# An antibody Fv against a MerR family transcriptional regulator

Target, a MerR family transcriptional regulator: MPYREKKVEKLYYQIGEVSDMFSEPVSTIRFWEKEFDILRPKKNNKGNRLFMQEDIRNLRLIHHLLRERGMTLEGAKKYLRNNRDEADYRLEIADTLRNIRAMLMDIRDEIK

Starting Fv, with each chain numbered sequentially: VH: EVQLVQSGAEVKKPGESLKISCKGSGYTFTKAYIGWVRQMPGKGLEWMGIIYPGTNWIRYSPSFQGQVTISADKSITTAYLQWSSLKASDTAMYYCARFKLLEDDEAADLWGQGTLVTVSS VL: DIVMTQTPLSSPVTLGQPASISCRSSQSLVLDDDFNLLSWLQQRPGQPPRLLIYEASTRYSGVPDRFSGSGAGTDFTLKISRVEAEDVGVYYCMQTFLIPLTFGGGTKVEIK

Modelled complex:
Amino acid sequence: MPYREKKVEKLYYQIGEVSDMFSEPVSTIRFWEKEFDILRPKKNNKGNRLFMQEDIRNLRLIHHLLRERGMTLEGAKKYLRNNRDEADYRLEIADTLRNIRAMLMDIRDEIK
Amino acid sequence: EVQLVQSGAEVKKPGESLKISCKGSGYTFTKAYIGWVRQMPGKGLEWMGIIYPGTNWIRYSPSFQGQVTISADKSITTAYLQWSSLKASDTAMYYCARFKLLEDDEAADLWGQGTLVTVSS
Amino acid sequence: DIVMTQTPLSSPVTLGQPASISCRSSQSLVLDDDFNLLSWLQQRPGQPPRLLIYEASTRYSGVPDRFSGSGAGTDFTLKISRVEAEDVGVYYCMQTFLIPLTFGGGTKVEIK
């Protein structure tokens, strides 16, 4: 299941909301936090994780490499260590193309 | 010395363009949100929009969507607010603020000094 | 959009007496059942706003202990235990729970 941006947006997300955004179990999100050093969400006073925009982007990178490109865990970790700037750029391009496609689909639907 | 320093006051005519700036220093610019707030003369605070410079993630208040452009230049740790065509109703004080969440810090903990924009014929 | 309603609009207070300001949100601001994303700002005449209270009840660094915040969910209160001349200004509540971020209408505290 691909990443789905929420219609109602926040500055800060709980782990359950993130689990829904990525269609990944909470346990998977916790596992990725342990495995990927780029994923360092803040915790509140009770130890619950708070995800900011940087955390969401890092999760999108991890999710893309593991679920969409099909890399192994160690392959994704090595890739990010060596190619972080390129990975960020490729994700930015993919987001732009996705937005353009959505705009074109809206226009197509309006002229039908 | 953690601070947000805004560009100086502006006097403009309707229809002119304007870009005002907010330079952050003393902190990691890419790790916090920068928001823009309007205060019309004698009125309260209005949130205009926000940017996360680290990912170039930008969102606008519905009231300001399409009216202004928010951007940032990470290389000089500066956020911008821009109009393509000013109106007299844009006369206001404009603030930038840093929005950050830490155990000992929180949202809107750092404010610029404000930029007064006056638009009149 | 979350509507923030402040009362009173104006609070004239005798020096040394307490002041109390109410803020009500149109929906809950609670994250993780404990974490209220509600801040209180002070704007002295001719100055930018400054942060007083965050997370509903936590005083920001350097804020005098005569300022206290309380409440949770949808109902929040800022109290000034003994108003001083320097406390004159307009006080705003602000929610950072949902985009768009929203402010209360402001409460003017003045010396009578």
């Amino acid at each position: 299941m691909p990443y789905r941006e929420k219609k109602v947006e926040k500055l800060y997300y709980q782990i359950g909301e993130v689990s829904d955004m990525f269609s990944e179990p909470v346990s998977t999100i916790r596992f990725w936090e342990k495995e990927f050093d780029i994923l360092r969400p803040k915790k509140n006073n009770k130890g619950n994780r708070l995800f900011m925009q940087e955390d969401i982007r890092n999760l999108r990178l991890i999710h893309h490499l593991l679920r969409e490109r099909g890399m192994t865990l160690e392959g994704a970790k090595k890739y990010l260590r060596n190619n972080r700037d390129e990975a960020d750029y490729r994700l930015e391009i993919a987001d732009t193309l996705r937005n353009i496609r959505a705009m074109l689909m809206d226009i197509r639907d309006e002229i039908k | 010395e953690v601070q947000l320093v805004q560009s100086g006051a502006e006097v403009k005519k309707p229809g002119e363009s304007l870009k005002i700036s907010c330079k952050g220093s003393g902190y990691t610019f890419t790790k916090a949100y920068i928001g823009w707030v309007r205060q019309m003369p004698g009125k309260g605070l209005e949130w205009m929009g926000i940017i996360y410079p680290g990912t170039n993630w930008i969102r606008y208040s519905p009231s300001f969507q399409g009216q202004v452009t928010i951007s940032a230049d990470k290389s000089i740790t500066t956020a911008y607010l821009q109009w393509s065509s000013l109106k007299a109703s844009d006369t206001a004080m404009y603030y930038c603020a840093r929005f950050k969440l830490l155990e000992d810090d929180e949202a809107a903990d750092l404010w610029g000094q404000g930029t007064l924009v006056t638009v009149s014929s | 959009d979350i509507v923030m309603t402040q009362t009173p609009l104006s609070s004239p207070v005798t020096l040394g007496q307490p002041a109390s300001i109410s803020c009500r949100s149109s929906q809950s601001l609670v994250l993780d059942d404990d974490f209220n994303l509600l801040s209180w700002l002070q704007q002295r005449p001719g100055q930018p706003p400054r942060l007083l209270i965050y997370e509903a009840s936590t005083r920001y660094s350097g804020v005098p202990d005569r300022f206290s915040g309380s409440g949770a969910g949808t109902d929040f209160t800022l109290k000034i235990s003994r108003v001083e001349a320097e406390d004159v200004g307009v006080y705003y509540c602000m929610q950072t729970f949902l985009i768009p971020l929203t402010f209360g209408g402001g409460t003017k505290v003045e010396i009578k």

All structures and binding outcomes described here were computed, and none was measured in an assay.

1. Light Asp32 to Leu, in CDR-L1, yielded a binder predicted to be looser than the starting baseline. The aspartate had hydrogen-bonded to target Gln14 and Asn44 and lain against Asn48. The variant could not be placed reliably, but leucine, unable to make those bonds, probably suited this amide-rich patch poorly. Asp32 stayed.

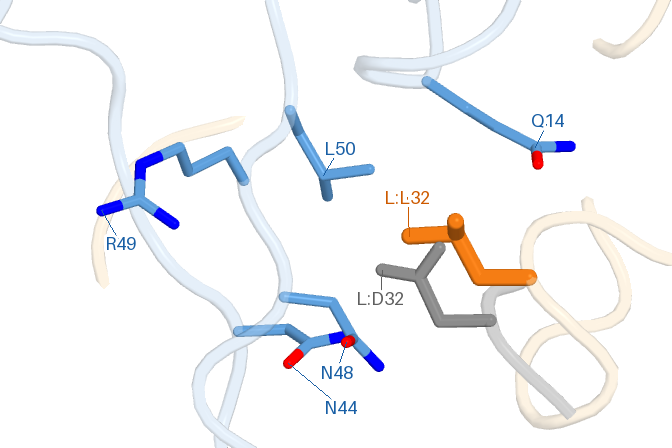
Light Asp32 to Leu, with the old side chain gray, the new one orange, and target residues including Gln14, Asn44 and Asn48 blue. In every panel, a dashed line is a polar contact in that particular model; some don't hold up in repeat predictions, and the text doesn't count them.

2. Predicted affinity for heavy Trp57 to Leu was compromised. This CDR-H2 tryptophan had both packed against target Gln53 and hydrogen-bonded to it. No dependable structure emerged for the variant, though losing the broad ring and its NH donor was a plausible cause. The baseline kept Trp57.

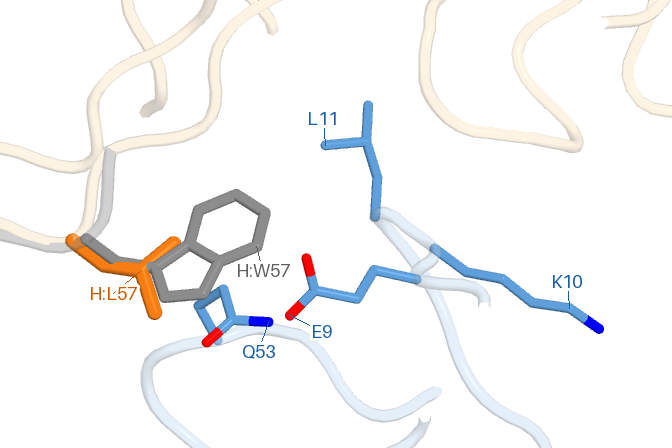
Heavy Trp57 to Leu, overlaid on the baseline pose, with target Glu9, Leu11 and Gln53.

3. Light Leu31 to Asp was expected to raise affinity, and became the baseline. The CDR-L1 leucine had rested on target Gln14 and Leu50, whereas aspartate hydrogen-bonded to target Tyr12. Light Asp32 traded its side-chain bonds for a backbone bond to target Gln14 and neared the like-charged Glu17, while heavy Asp104 gained a bond to target Asn45. The site seemed to prefer a polar residue.

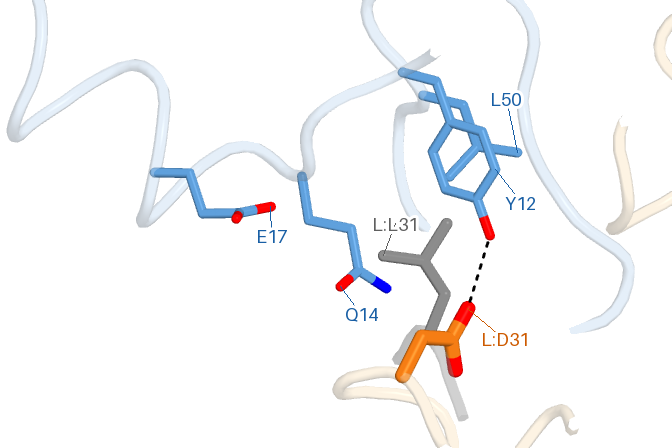
Light Leu31 to Asp, with target Tyr12, Gln14, Glu17 and Leu50.

4. The verdict on light Asp32 to Gln with light Asp33 to Trp was far poorer predicted binding. Asp32 had contacted target Gln14, and Asp33 had hydrogen-bonded to target Gln14, Asn44 and Asn48 and, through its backbone, to Lys46. The new pose was uncertain. A bulky indole may have disrupted this network, but the mutations were not separated, and neither was kept.

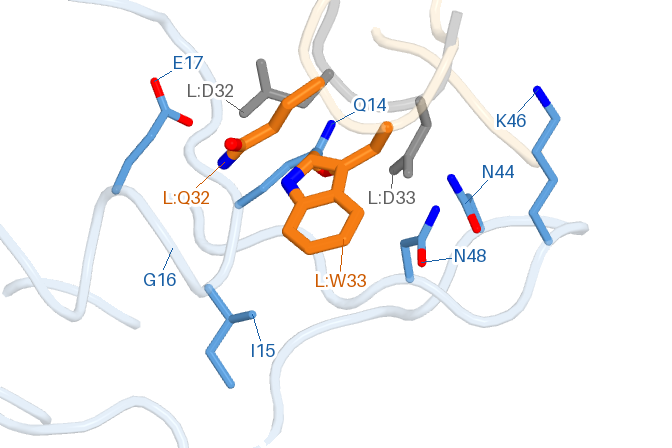
Light Asp32 to Gln and Asp33 to Trp, with target Gln14, Asn44, Lys46 and Asn48.

5. Light Leu37 to Tyr yielded a binder computed to be equivalent to the baseline. Either CDR-L1 side chain leaned on target Tyr12. Light Glu55 replaced heavy Asp104 in a hydrogen bond to target Asn45, and light Asp31 lost its bond to target Tyr12. The larger ring apparently rearranged contacts without net benefit, and Leu37 remained.

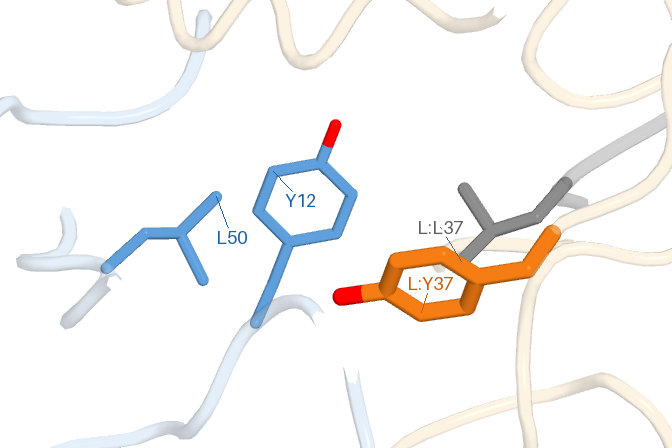
Light Leu37 to Tyr, with target Tyr12 and Leu50.

6. Modelled affinity for heavy Asp104 to Glu with light Asp34 to Lys was severely compromised. Heavy Asp104, in CDR-H3, had hydrogen-bonded to target Tyr12 and Asn45, while light Asp34 had only grazed target Lys46. Glutamate may have overreached, or the lysines may have repelled each other, but no trustworthy pose was available to tell. Both mutations were dropped.

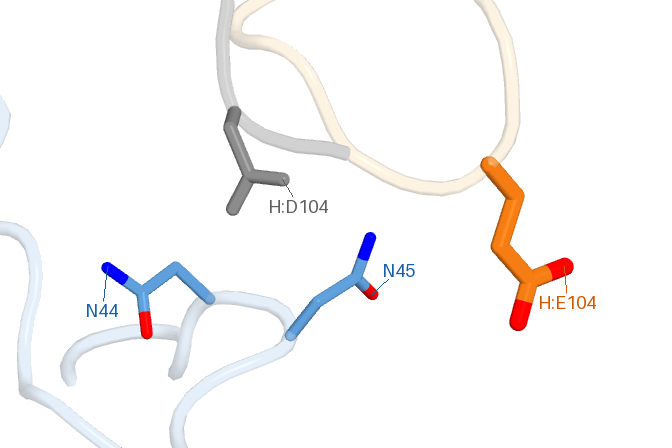
Heavy Asp104 to Glu, overlaid on the baseline pose, with target Asn44 and Asn45.

7. Light Asp33 to Tyr was expected to lower affinity sharply, and was discarded. The variant's placement was unresolved, but replacing this aspartate alone sufficed for a large loss. As with tryptophan in round 4, an aromatic ring probably could not stand in for a compact carboxylate among the amides of target Gln14, Asn44 and Asn48.

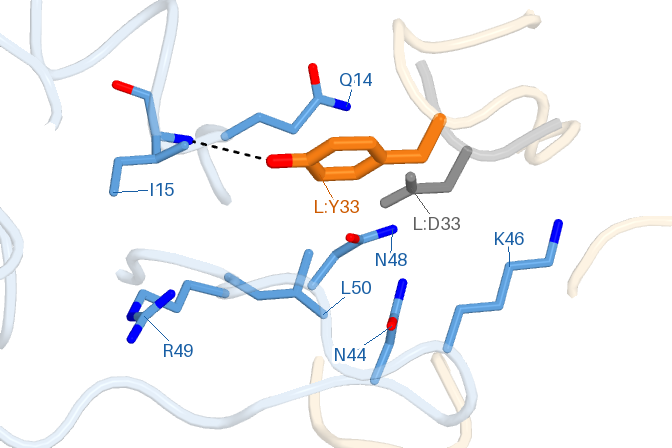
Light Asp33 to Tyr, with target Gln14, Asn44, Lys46 and Asn48.

8. The result for heavy Glu106 to Val was greatly improved predicted binding. The CDR-H3 glutamate had lain against target Leu11 and Tyr12, and valine kept both contacts while adding Met52. Burying a charge costs favorable interactions with water, so a small hydrocarbon likely suited this nonpolar patch better. Although heavy Tyr52 lost its hydrogen bond to target Glu54, the variant became the baseline.

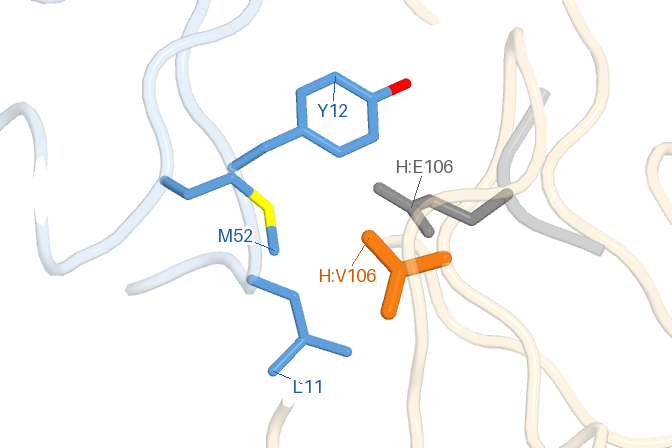
Heavy Glu106 to Val, with target Leu11, Tyr12 and Met52.

9. Light Asp31 to Gln gave a binder predicted to match the baseline. Glutamine hydrogen-bonded to target Lys10 instead of Tyr12, and packed against Tyr12 and Gln14. Heavy Asp104 shifted from target Asn45 to Asn44, and light Asp32 gained a salt bridge to target Lys46. With round 3, this suggested that polarity mattered more than charge here. Asp31 was retained.

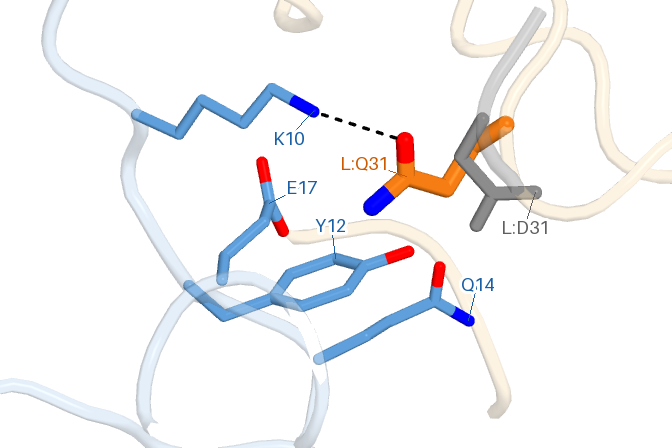
Light Asp31 to Gln, with target Lys10, Tyr12 and Gln14.

10. Computed affinity for heavy Asn56 to Ser was essentially unaltered. Neither small polar residue made lasting contact with the target from this CDR-H2 position, which probably explained the tolerance. The baseline stood.

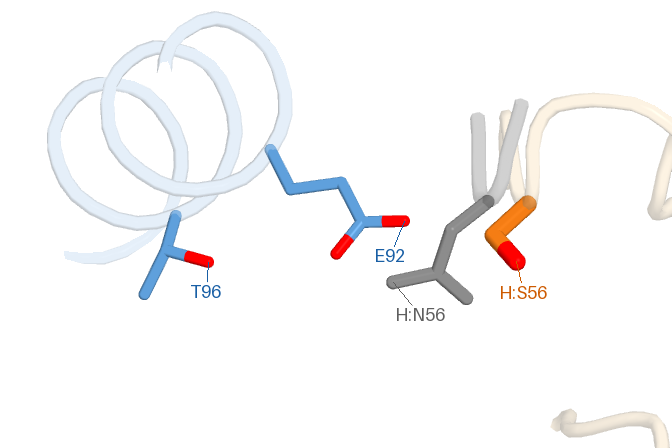
Heavy Asn56 to Ser, with target Glu92 and Thr96.

11. Heavy Tyr33 to Phe was expected to leave affinity intact. Removing the hydroxyl in CDR-H1 cost a hydrogen bond to the backbone of target Leu11, but the ring still sat against Leu11, Met52 and Gln53. Packing therefore appeared to be this residue's main contribution. Tyr33 stayed.

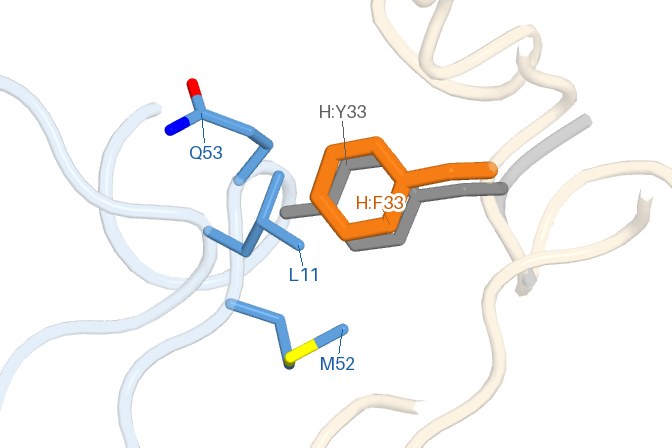
Heavy Tyr33 to Phe, with target Leu11, Met52 and Gln53.

12. The verdict on heavy Thr55 to Ile was predicted binding largely unaffected. The CDR-H2 threonine had touched target Arg57 and made a backbone hydrogen bond to it. Isoleucine lost that bond but extended its packing to target Gln53 and Glu54. Heavy Tyr52 regained its bond to Glu54, while heavy Val106 left target Met52. Gains and losses seemingly cancelled, and Thr55 remained.

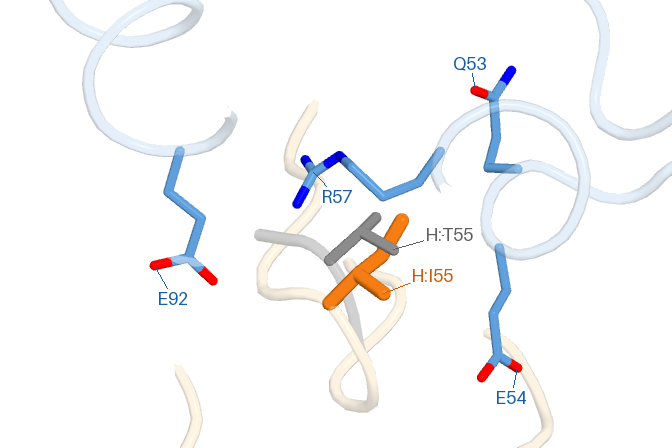
Heavy Thr55 to Ile, with target Gln53, Glu54 and Arg57.

13. Heavy Arg59 to Asn with light Ile99 to Leu yielded a binder modelled as comparable to the baseline. In CDR-H2, arginine's salt bridges to target Glu5 and Glu9 gave way to a faint contact with Glu9. In CDR-L3, leucine preserved isoleucine's packing and its backbone bond to Glu9. The bridges may have been worth little, or been offset by changes such as a new bond from heavy Trp57 to target Glu9. Neither mutation was adopted.

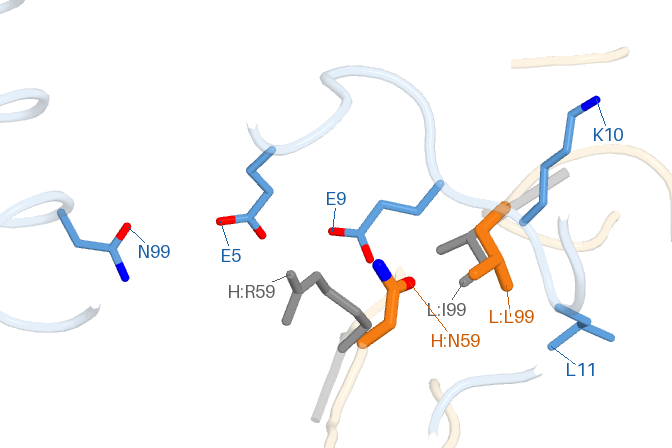
Heavy Arg59 to Asn and light Ile99 to Leu, with target Glu5, Glu9, Lys10 and Leu11.

14. Predicted affinity for heavy Asp104 to Asn with heavy Asp105 to Val was improved. Asn104 kept the bond to the backbone of target Asn45, lost the one to its side chain, and added contact with Asn44 and a backbone bond to Tyr12. Val105 brushed target Tyr12, where aspartate had lacked a steady partner. Reducing the negative charge of CDR-H3 may have helped, though neither mutation could be credited alone. Both entered the baseline.

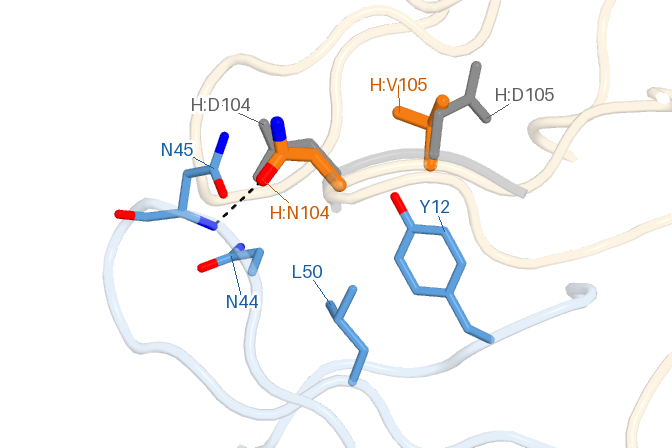
Heavy Asp104 to Asn and Asp105 to Val, with target Tyr12, Asn44 and Asn45.

15. Light Ile99 to Val was expected to leave affinity about the same. Valine touched target Lys10 in place of Leu11 and preserved the backbone-to-backbone bond with Glu9. That bond needs no particular side chain, perhaps explaining why similar aliphatic residues were tolerated. Ile99 was kept.

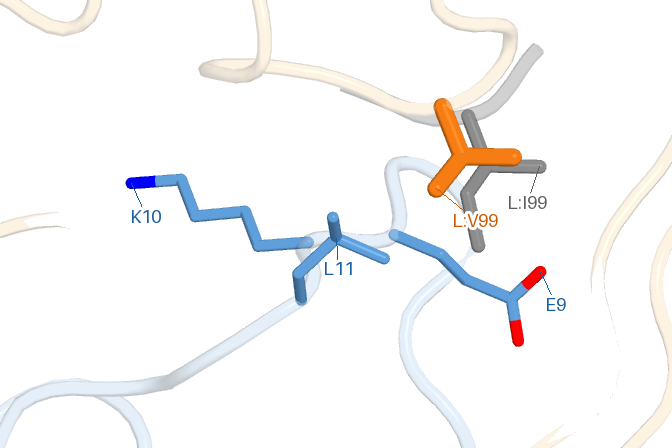
Light Ile99 to Val, with target Glu9, Lys10 and Leu11.

The best design was the baseline from round 14: VH: EVQLVQSGAEVKKPGESLKISCKGSGYTFTKAYIGWVRQMPGKGLEWMGIIYPGTNWIRYSPSFQGQVTISADKSITTAYLQWSSLKASDTAMYYCARFKLLENVVAADLWGQGTLVTVSS VL: DIVMTQTPLSSPVTLGQPASISCRSSQSLVDDDDFNLLSWLQQRPGQPPRLLIYEASTRYSGVPDRFSGSGAGTDFTLKISRVEAEDVGVYYCMQTFLIPLTFGGGTKVEIK

It combined light Leu31 to Asp with heavy Asp104 to Asn, Asp105 to Val and Glu106 to Val. Its interface was confidently modelled, and its predicted binding was far better than the starting Fv's.

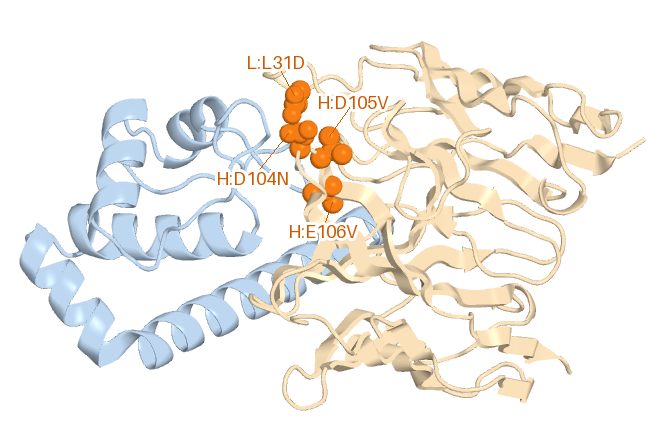
The final complex, with the target pale blue, the binder pale orange and the mutated side chains as orange spheres.

The predictions favored a binder matched to both a nonpolar and a polar patch. Against target Leu11, Tyr12 and Met52, they favored a small hydrophobic residue at heavy 106, with Tyr or Phe serving at heavy 33. Around target Gln14, Asn44 and Asn48, they favored aspartates at light 32 and 33 and a polar residue at light 31. They also preferred tryptophan at heavy 57, against target Gln53, and the neutral Asn and Val pair at heavy 104 and 105. Heavy 55 and 56 and light 37 and 99 allowed some latitude. The choices to avoid were aromatic bulk at light 33, leucine at light 31, light 32 or heavy 57, glutamate at heavy 106, and heavy Glu104 combined with light Lys34.